# Antibody Fv edits against a Corynebacterium DUF2267 protein

The target is a DUF2267 domain-containing protein from Corynebacterium: MSDLKAILNDPTRDAVVGDLTNLANETVSNQSGVTGMAIKGAVGAATRVDDDALRKGINQLLPNIVEELTPHWDKYQSGGDKDSFGAYLAANEDEVTDSVLKIGDSFADRAPAAVGKVYSSLRGKVGKIVAPVLPEFGDIVERHAKS

The starting Fv, numbered sequentially along each chain: VH: QVQLQESGPGLVAPSQSLSITCTVSGFSLSDEIINWVRQPPGKGLEWLGMIDYKDRTFYNSALKSRLSISKDNSKSQVFLKMNSLHTDDTARYYCAREDFGVLEYWGQGTTVTVSS VL: DIVLTQSPASLSASVGETVTITCRASGNVGTSLAWYQQKQGKSPQLLVYYAKYLNDGVPSRFSGSGSGTQYSLKINSLQPDDFGSYYCQHGVLDYTFGGGTKLEIK

Modelled complex:
């Protein structure tokens, strides 16, 4: 039974962050409409300041991500009939969305008013953004957790 | 479908209070930001205030002493209250859903006339 | 506080003409500027968001441009349905509208 915290150690951490950064870039490129262009604009602005901003942000958040994923990972490993962790997360997207929002709400409570305002617009969109990504996200995590 | 609809008193006397209800459908108020905007006859749009998912409010600084925005998530309703009305408060009042600073969806508006 | 100044306040044009409406911000608002169309007796409707992206269903004869403090809405080949009022708006650093531009048939 794999401990998900193992992905927080180098060199596994670098590989996970790399794969998640690629997934994040793909997810951003697929966004459209008011929400999608807001996200692309924010990522573009951050990247102009630091071309490595997205990777650095994911690396910084990875401990929080692992903490929130651990209950899901433990349930997945103790269950019988799931094809993969990605399939498990996709089948439980509401609970996973709640985990993502818990992280976001915590950061927004401490953020400057302008950042909190942007988060207020994003918060209602998180489930729709995350749901299509869950299969690949979970498969990335599982692949590295088992290495 | 996202819809917003305003309902107000129509005619109100000066010095009284105005209450307008915005009823929404097609989305959850607990997840979204609602703005209030007014338009006096023949004039431009004036932003009044907003309420977010945590019931935080932000108001037009010129009007904030007279404004109160609140909501009831279970009824899908947002409320605008304005005290100490003047005839200059005669306007069409709109609610609108904001996404990232953009007012993407608007109600039809309701006209309020402040007159004795 | 951010102030948006629209120019011109009113404009007369014929069907088939091309017109440009401008919006100047008193401070840098980046690309966070939207344009709305309001036909007589109707609610405003979103045309352009983030300075240049067309809202769904908006004809391609509309285009937005600009960044920082200077913005334009251009309408190519005016149609009868395009007459009405146009407003620029910013809702990130502050919540404000431009004064409006009334586009009338000549």
């Amino acid at each position: 039974m794999s401990d998900l915290k193992a992905i927080l150690n180098d060199p596994t951490r670098d590989a996970v962050v790399g794969d998640l950064t690629n997934l994040a870039n793909e997810t951003v490129s697929n966004q459209s409409g008011v929400t999608g262009m807001a996200i692309k604009g924010a990522v573009g602005a951050a990247t102009r300041v630091d071309d490595d901003a997205l990777r650095k942000g994911i690396n910084q958040l990875l401990p929080n991500i692992v903490e929130e994923l651990t209950p899901h990972w433990d349930k997945y490993q103790s269950g019988g009939d799931k094809d993969s962790f990605g399939a498990y997360l996709a089948a439980n997207e509401d609970e996973v969305t709640d985990s993502v929002l818990k992280i976001g709400d915590s950061f927004a409570d401490r953020a400057p008013a302008a950042v909190g305002k942007v988060y207020s617009s994003l918060r209602g969109k998180v489930g729709k953004i995350v749901a299509p990504v869950l299969p690949e996200f979970g498969d990335i995590v599982e692949r590295h957790a088992k290495s | 479908q996202v819809q917003l609809q305003e309902s107000g008193p129509g005619l109100v006397a000066p010095s009284q209070s105005l209450s307008i209800t915005c009823t929404v459908s097609g989305f959850s108020l607990s997840d979204e930001i609602i703005n209030w905007v007014r338009q006096p006859p023949g004039k431009g749009l004036e932003w009044l205030g907003m309420i977010d998912y945590k019931d935080r409010t932000f108001y037009n600084s010129a009007l904030k002493s007279r404004l109160s925005i609140s909501k009831d998530n279970s009824k899908s309703q947002v409320f605008l209250k304005m005290n100490s009305l003047h005839t200059d408060d005669t306007a069409r009042y709109y609610c609108a859903r904001e996404d990232f600073g953009v007012l993407e969806y608007w109600g039809q508006g309701t006209t309020v006339t402040v007159s004795s | 506080d951010i102030v948006l100044t629209q120019s011109p306040a009113s404009l007369s044009a014929s069907v088939g003409e091309t017109v440009t409406i401008t919006c100047r911000a008193s401070g840098n608002v980046g690309t966070s500027l939207a344009w709305y169309q309001q036909k007589q007796g109707k609610s405003p409707q979103l045309l352009v968001y983030y300075a240049k992206y067309l809202n769904d269903g908006v004809p391609s004869r509309f285009s937005g441009s600009g960044s920082g403090t200077q913005y334009s809405l251009k309408i190519n080949s005016l149609q009868p349905d395009d007459f009405g009022s146009y407003y620029c708006q910013h809702g990130v650093l502050d919540y404000t509208f431009g004064g409006g531009t009334k586009l009338e048939i000549k």

All structures and outcomes here are a model's predictions about the interface, not laboratory measurements.

## Around the CDR2 loops

What follows from changing VH aspartate 55 to glycine and VL asparagine 55 to glutamate?

Result: The mutant is computed to be neutral, so the parent sequence stays. Neither original residue holds a steady target contact. VL Glu55 only grazes target Val34, while VH Glu104 loses its contact there.

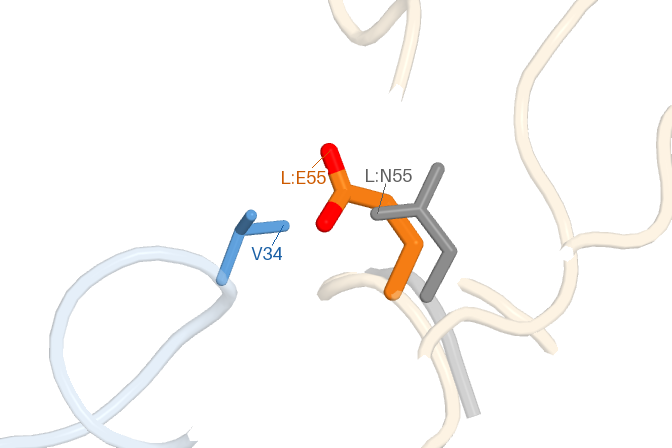
VL asparagine 55 to glutamate near target Val34, with the old side chain gray, the new orange and target residues blue. The close-ups each come from a single predicted structure, whose polar contacts are dashed; the text goes by what most predictions agree on, which may be fewer bonds.

What about VH aspartate 52 to asparagine, VH aspartate 99 to glutamate and VL tyrosine 53 to histidine?

Result: This is computed to be strongly unfavorable. In the parent sequence, these residues respectively hydrogen-bond to target Ser120, form a salt bridge with target Lys125 and rest against target Met37. The mutant cannot be placed reliably, and no single edit can be blamed.

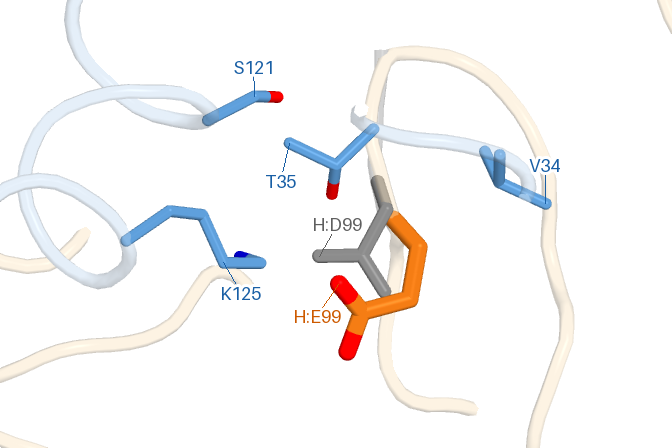
VH aspartate 99 to glutamate, overlaid on the earlier pose, with target Val34, Thr35, Ser121 and Lys125.

## The tip of CDR-H3

How does VH phenylalanine 100 to valine fare with VL tyrosine 95 to glutamate?

Result: The pair is computed to be unfavorable. VH Phe100 nestles between target helices, against Thr35, Ala38, Val118, Ser121 and Leu122. Valine loses Thr35, Val118 and a backbone hydrogen bond to Ser121. VL Glu95 trades a hydrogen bond to target Lys117 for a salt bridge, which apparently does not compensate.

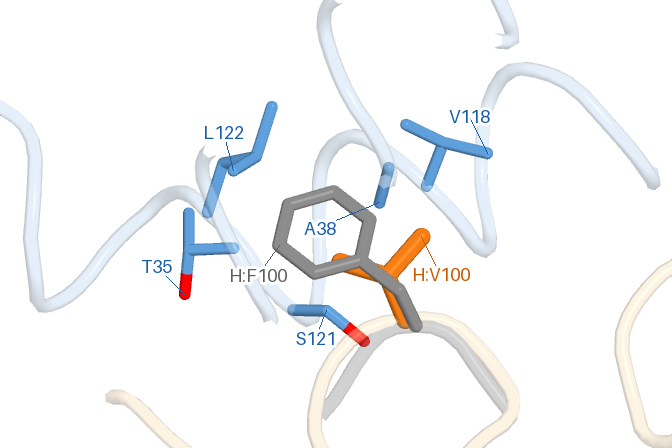
VH phenylalanine 100 to valine, with target Thr35, Ala38, Val118, Ser121 and Leu122.

What does VH glycine 101 to asparagine do?

Result: The edit is computed to be favorable and joins the parent sequence. Glycine only brushes target Lys117, whereas asparagine hydrogen-bonds to it. Surrounding changes may also contribute: VH Met50 reaches target Lys117, VH Phe100 target Lys125, and VL Val92 target Ala114, although VL Tyr50 lets go of target Val34.

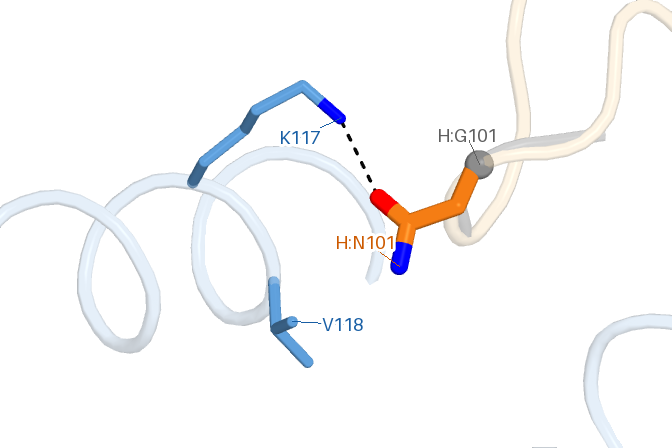
VH glycine 101 to asparagine, with target Lys117 and Val118.

And VH phenylalanine 100 to glutamine?

Result: A strongly unfavorable outcome is computed. No dependable pose emerges. A flexible polar amide probably suits the largely nonpolar pocket around target Ala38, Val118 and Leu122 much less than the ring does.

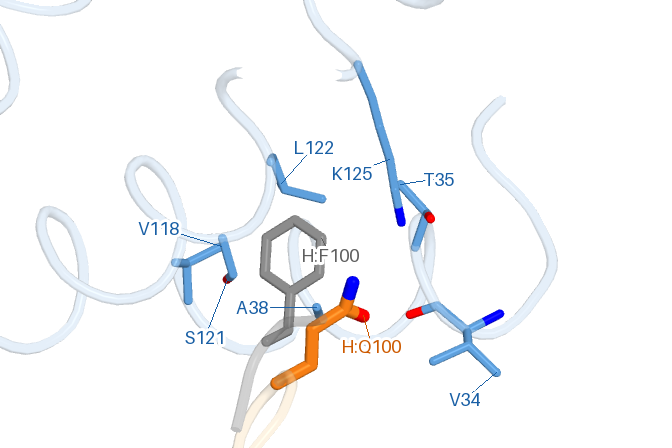
VH phenylalanine 100 to glutamine, with target Ala38, Val118 and Leu122.

## CDR-H2 and CDR-H1

What happens when VH takes aspartate 52 to glutamate, tyrosine 53 to arginine and phenylalanine 58 to tyrosine?

Result: Together they are computed to be favorable, and all are carried forward. VH Asp52 has only marginal contact with target Ser120; the longer glutamate hydrogen-bonds to it and meets target Lys117. VH Tyr53 lies against target Tyr119, Ser120 and Arg123; arginine gives up Ser120 but forms a salt bridge with target Asp109, despite the like charge of Arg123. VH Tyr58 newly skims target Ala113.

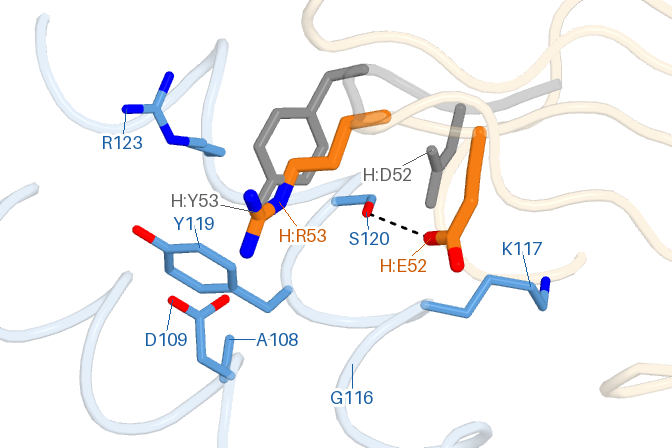
VH tyrosine 53 to arginine and aspartate 52 to glutamate, with target Asp109, Lys117, Tyr119, Ser120 and Arg123.

How do VH arginine 53 to serine, VH arginine 56 to aspartate and VL tyrosine 53 to glutamate compare?

Result: This mutant is computed to be unfavorable. VH Ser53 hydrogen-bonds to target Ser120 but forfeits the bridge to target Asp109, and VH Asp56 loses arginine's faint contact there. VL Glu53 still meets target Met37. Removing positive charge near an acidic patch is a plausible cause.

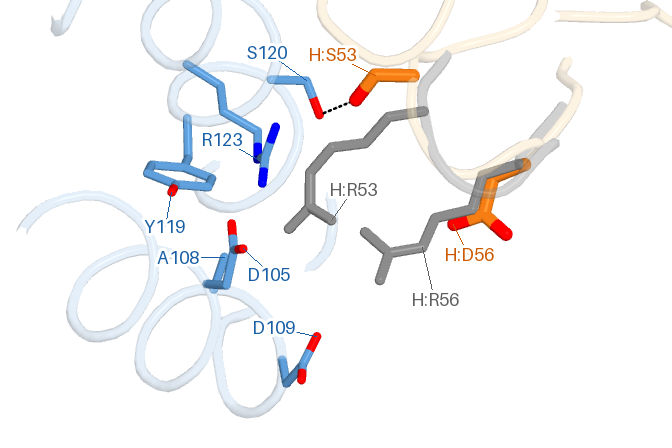
VH arginine 53 to serine and arginine 56 to aspartate, with target Asp105, Asp109 and Ser120.

What is the effect of VH aspartate 31 to phenylalanine with VH isoleucine 33 to phenylalanine?

Result: The effect is computed to be strongly unfavorable. VH Phe31 gains a backbone hydrogen bond to target Ser120 but loses the salt bridge with target Arg123. VH Phe33 adds target Gly116 to isoleucine's contacts. Meanwhile, VH Glu32 loses target Lys125, and VH Glu52 loses target Lys117 and Ser120, suggesting that the rings displace their polar neighbors.

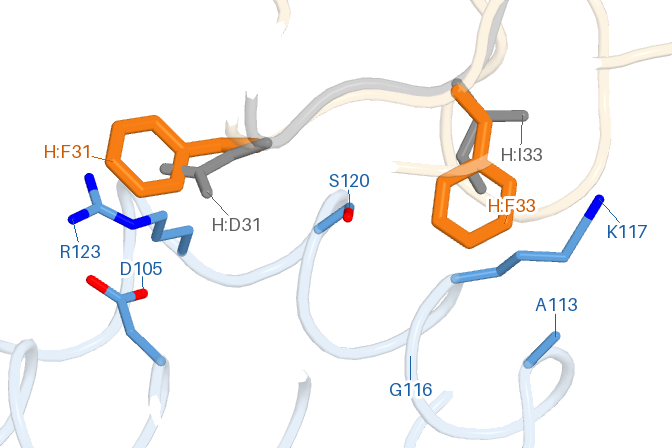
VH isoleucine 33 and aspartate 31 to phenylalanine, the old binder overlaid on the new pose, with target Gly116, Lys117, Ser120 and Arg123.

## Around target Lys117 and Ser120

What comes of VH glutamate 98 to glutamine plus VH phenylalanine 100 to aspartate?

Result: The combination is computed to be strongly unfavorable. Its pose is unresolved. Glutamine cannot keep VH Glu98's salt bridge with target Lys117, and aspartate would bring charge into the nonpolar pocket; either could be responsible.

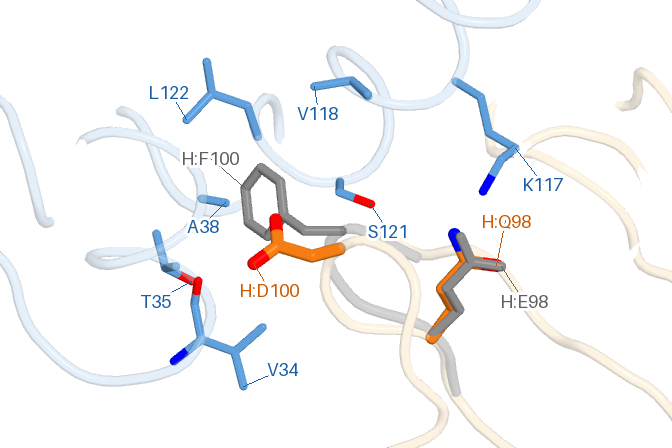
VH phenylalanine 100 to aspartate and glutamate 98 to glutamine, overlaid on the earlier pose, with target Lys117, Val118 and Leu122.

What about VH glutamate 98 to arginine alone?

Result: The edit is computed to be highly unfavorable. The model finds no trustworthy placement, probably because reversing the charge turns attraction to target Lys117 into repulsion.

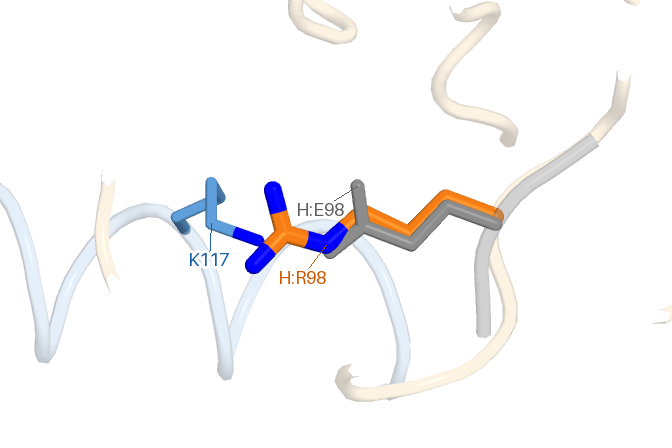
VH glutamate 98 to arginine, overlaid on the earlier pose, with target Lys117.

How does VH glutamate 52 to aspartate fare?

Result: This reversion is computed to be strongly unfavorable. The shorter side chain loses target Lys117 and the hydrogen bond to target Ser120, and neighboring VH Arg53 loses its bridge to target Asp109. Charge is unchanged, so reach appears to matter in this version of the loop.

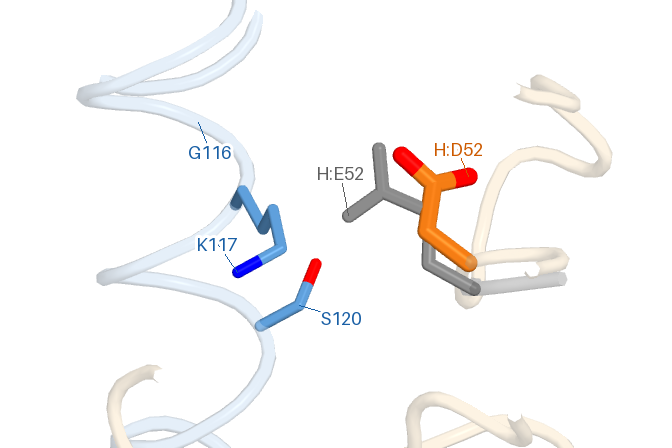
VH glutamate 52 to aspartate, with target Gly116, Lys117 and Ser120.

What do VL valine 92 to serine and VL tyrosine 95 to threonine do?

Result: The pair is computed to be favorable and enters the parent sequence. VL Ser92 keeps valine's backbone hydrogen bond to target Lys117 but drops target Ala114. The hydrogen bonds from VL position 95 and VH Asn101 to that lysine both disappear. These losses do not explain the gain.

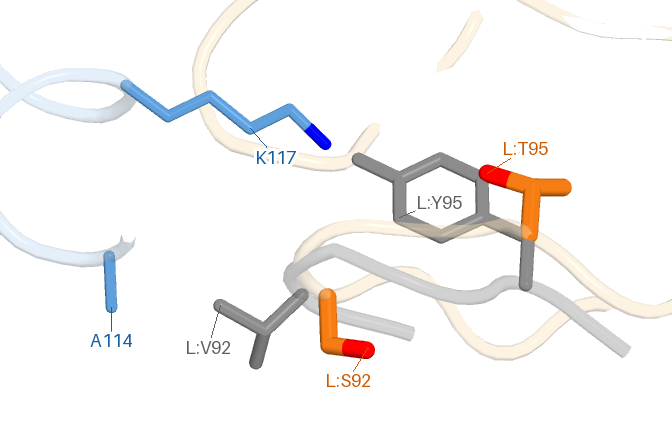
VL valine 92 to serine and tyrosine 95 to threonine, with target Ala114 and Lys117.

What if VH glutamate 52 to aspartate comes with VH arginine 53 to tyrosine and VL serine 92 to phenylalanine?

Result: The set is computed to be unfavorable. VH Asp52 again loses the hydrogen bond to target Ser120, and VH Tyr53 exchanges salt bridges with target Asp105 and Asp109 for uncharged contacts. These losses seem to outweigh VL Phe92 reaching target Ala114 and VH Asn101 regaining its bond to target Lys117.

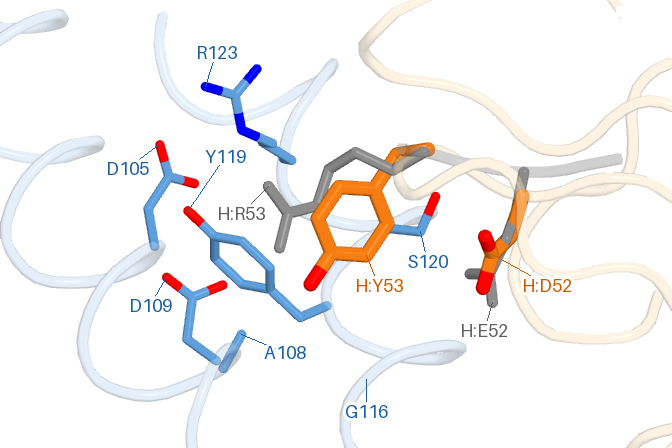
VH arginine 53 to tyrosine and glutamate 52 to aspartate, with target Asp105, Asp109, Tyr119, Ser120 and Arg123.

## Along target Ser121 to Lys125

How does VH phenylalanine 100 to methionine compare?

Result: Methionine is computed to be strongly unfavorable. It keeps most pocket contacts but loses target Lys125. VH Asp99 also lies less closely against that lysine, and VH Glu104 leaves target Val34. These shifts seem modest for the outcome, so the ring's rigid, flat shape may matter.

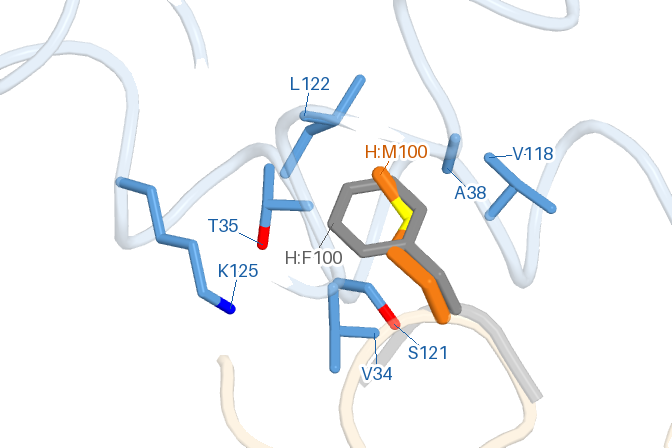
VH phenylalanine 100 to methionine, with target Ala38, Val118, Leu122 and Lys125.

What about VH serine 30 to alanine with VH aspartate 31 to asparagine?

Result: The pair is computed to be neutral and is not kept. VH position 30 stays clear of the target. VH Asn31 replaces the salt bridge to target Arg123 with a hydrogen bond, suggesting that a polar partner suffices. VH Arg53 loses target Asp105 with no evident net cost.

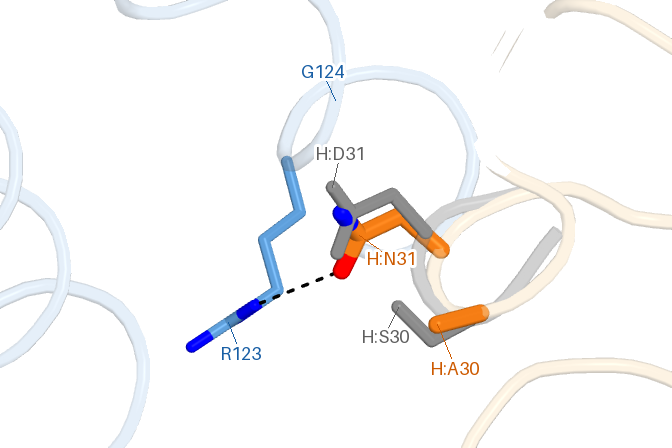
VH aspartate 31 to asparagine and serine 30 to alanine, with target Arg123 and Gly124.

What follows from VH phenylalanine 100 to tyrosine and VH asparagine 101 to tyrosine?

Result: A strongly unfavorable change is computed. The mutant has no reliable pose. An added hydroxyl may not fit phenylalanine's pocket, or a ring may crowd target Lys117, which asparagine only grazes.

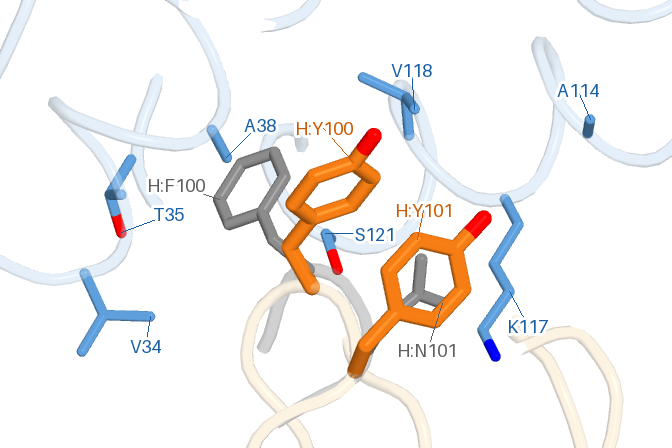
VH phenylalanine 100 and asparagine 101 to tyrosine, overlaid on the earlier pose, with target Ala38, Lys117 and Val118.

## The whole interface

The best design carries VH Glu52, Arg53, Tyr58 and Asn101 with VL Ser92 and Thr95. It is computed to be far more favorable than the start, with a confidently predicted interface.

Its sequence: VH: QVQLQESGPGLVAPSQSLSITCTVSGFSLSDEIINWVRQPPGKGLEWLGMIERKDRTYYNSALKSRLSISKDNSKSQVFLKMNSLHTDDTARYYCAREDFNVLEYWGQGTTVTVSS VL: DIVLTQSPASLSASVGETVTITCRASGNVGTSLAWYQQKQGKSPQLLVYYAKYLNDGVPSRFSGSGSGTQYSLKINSLQPDDFGSYYCQHGSLDTTFGGGTKLEIK

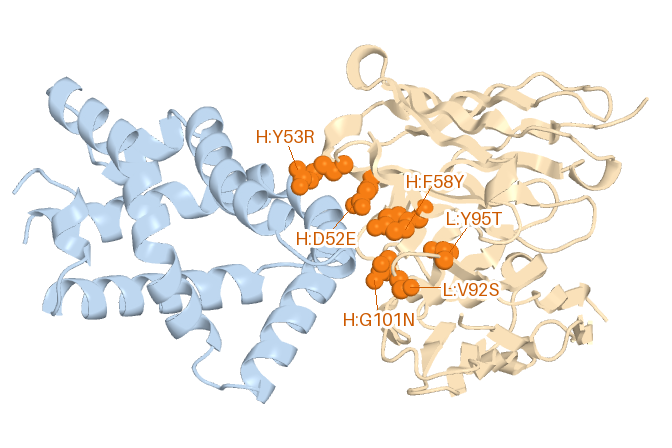
The final complex, target pale blue and binder pale orange, with side chains that differ from the start as orange spheres.

The predictions favor phenylalanine at VH 100, between the target helices, and glutamate at VH 98, facing target Lys117. In CDR-H2 they favor Glu52 reaching target Ser120, paired with Arg53 toward target Asp105 and Asp109. Asparagine at VH 101 is preferred to glycine, though its hydrogen bond does not persist, and the small polar pair at VL 92 and 95 helps for unclear reasons.

The favored design also keeps a polar VH 31 at target Arg123, acidic VH 32 and 99 at target Lys125, and VL Tyr49, Tyr50 and Tyr53 around target Met37, though none is tested alone. The predictions argue against replacing VH Phe100, putting positive charge at VH 98, shortening VH Glu52 beside Arg53, and placing bulky rings at VH 31 and 33 together.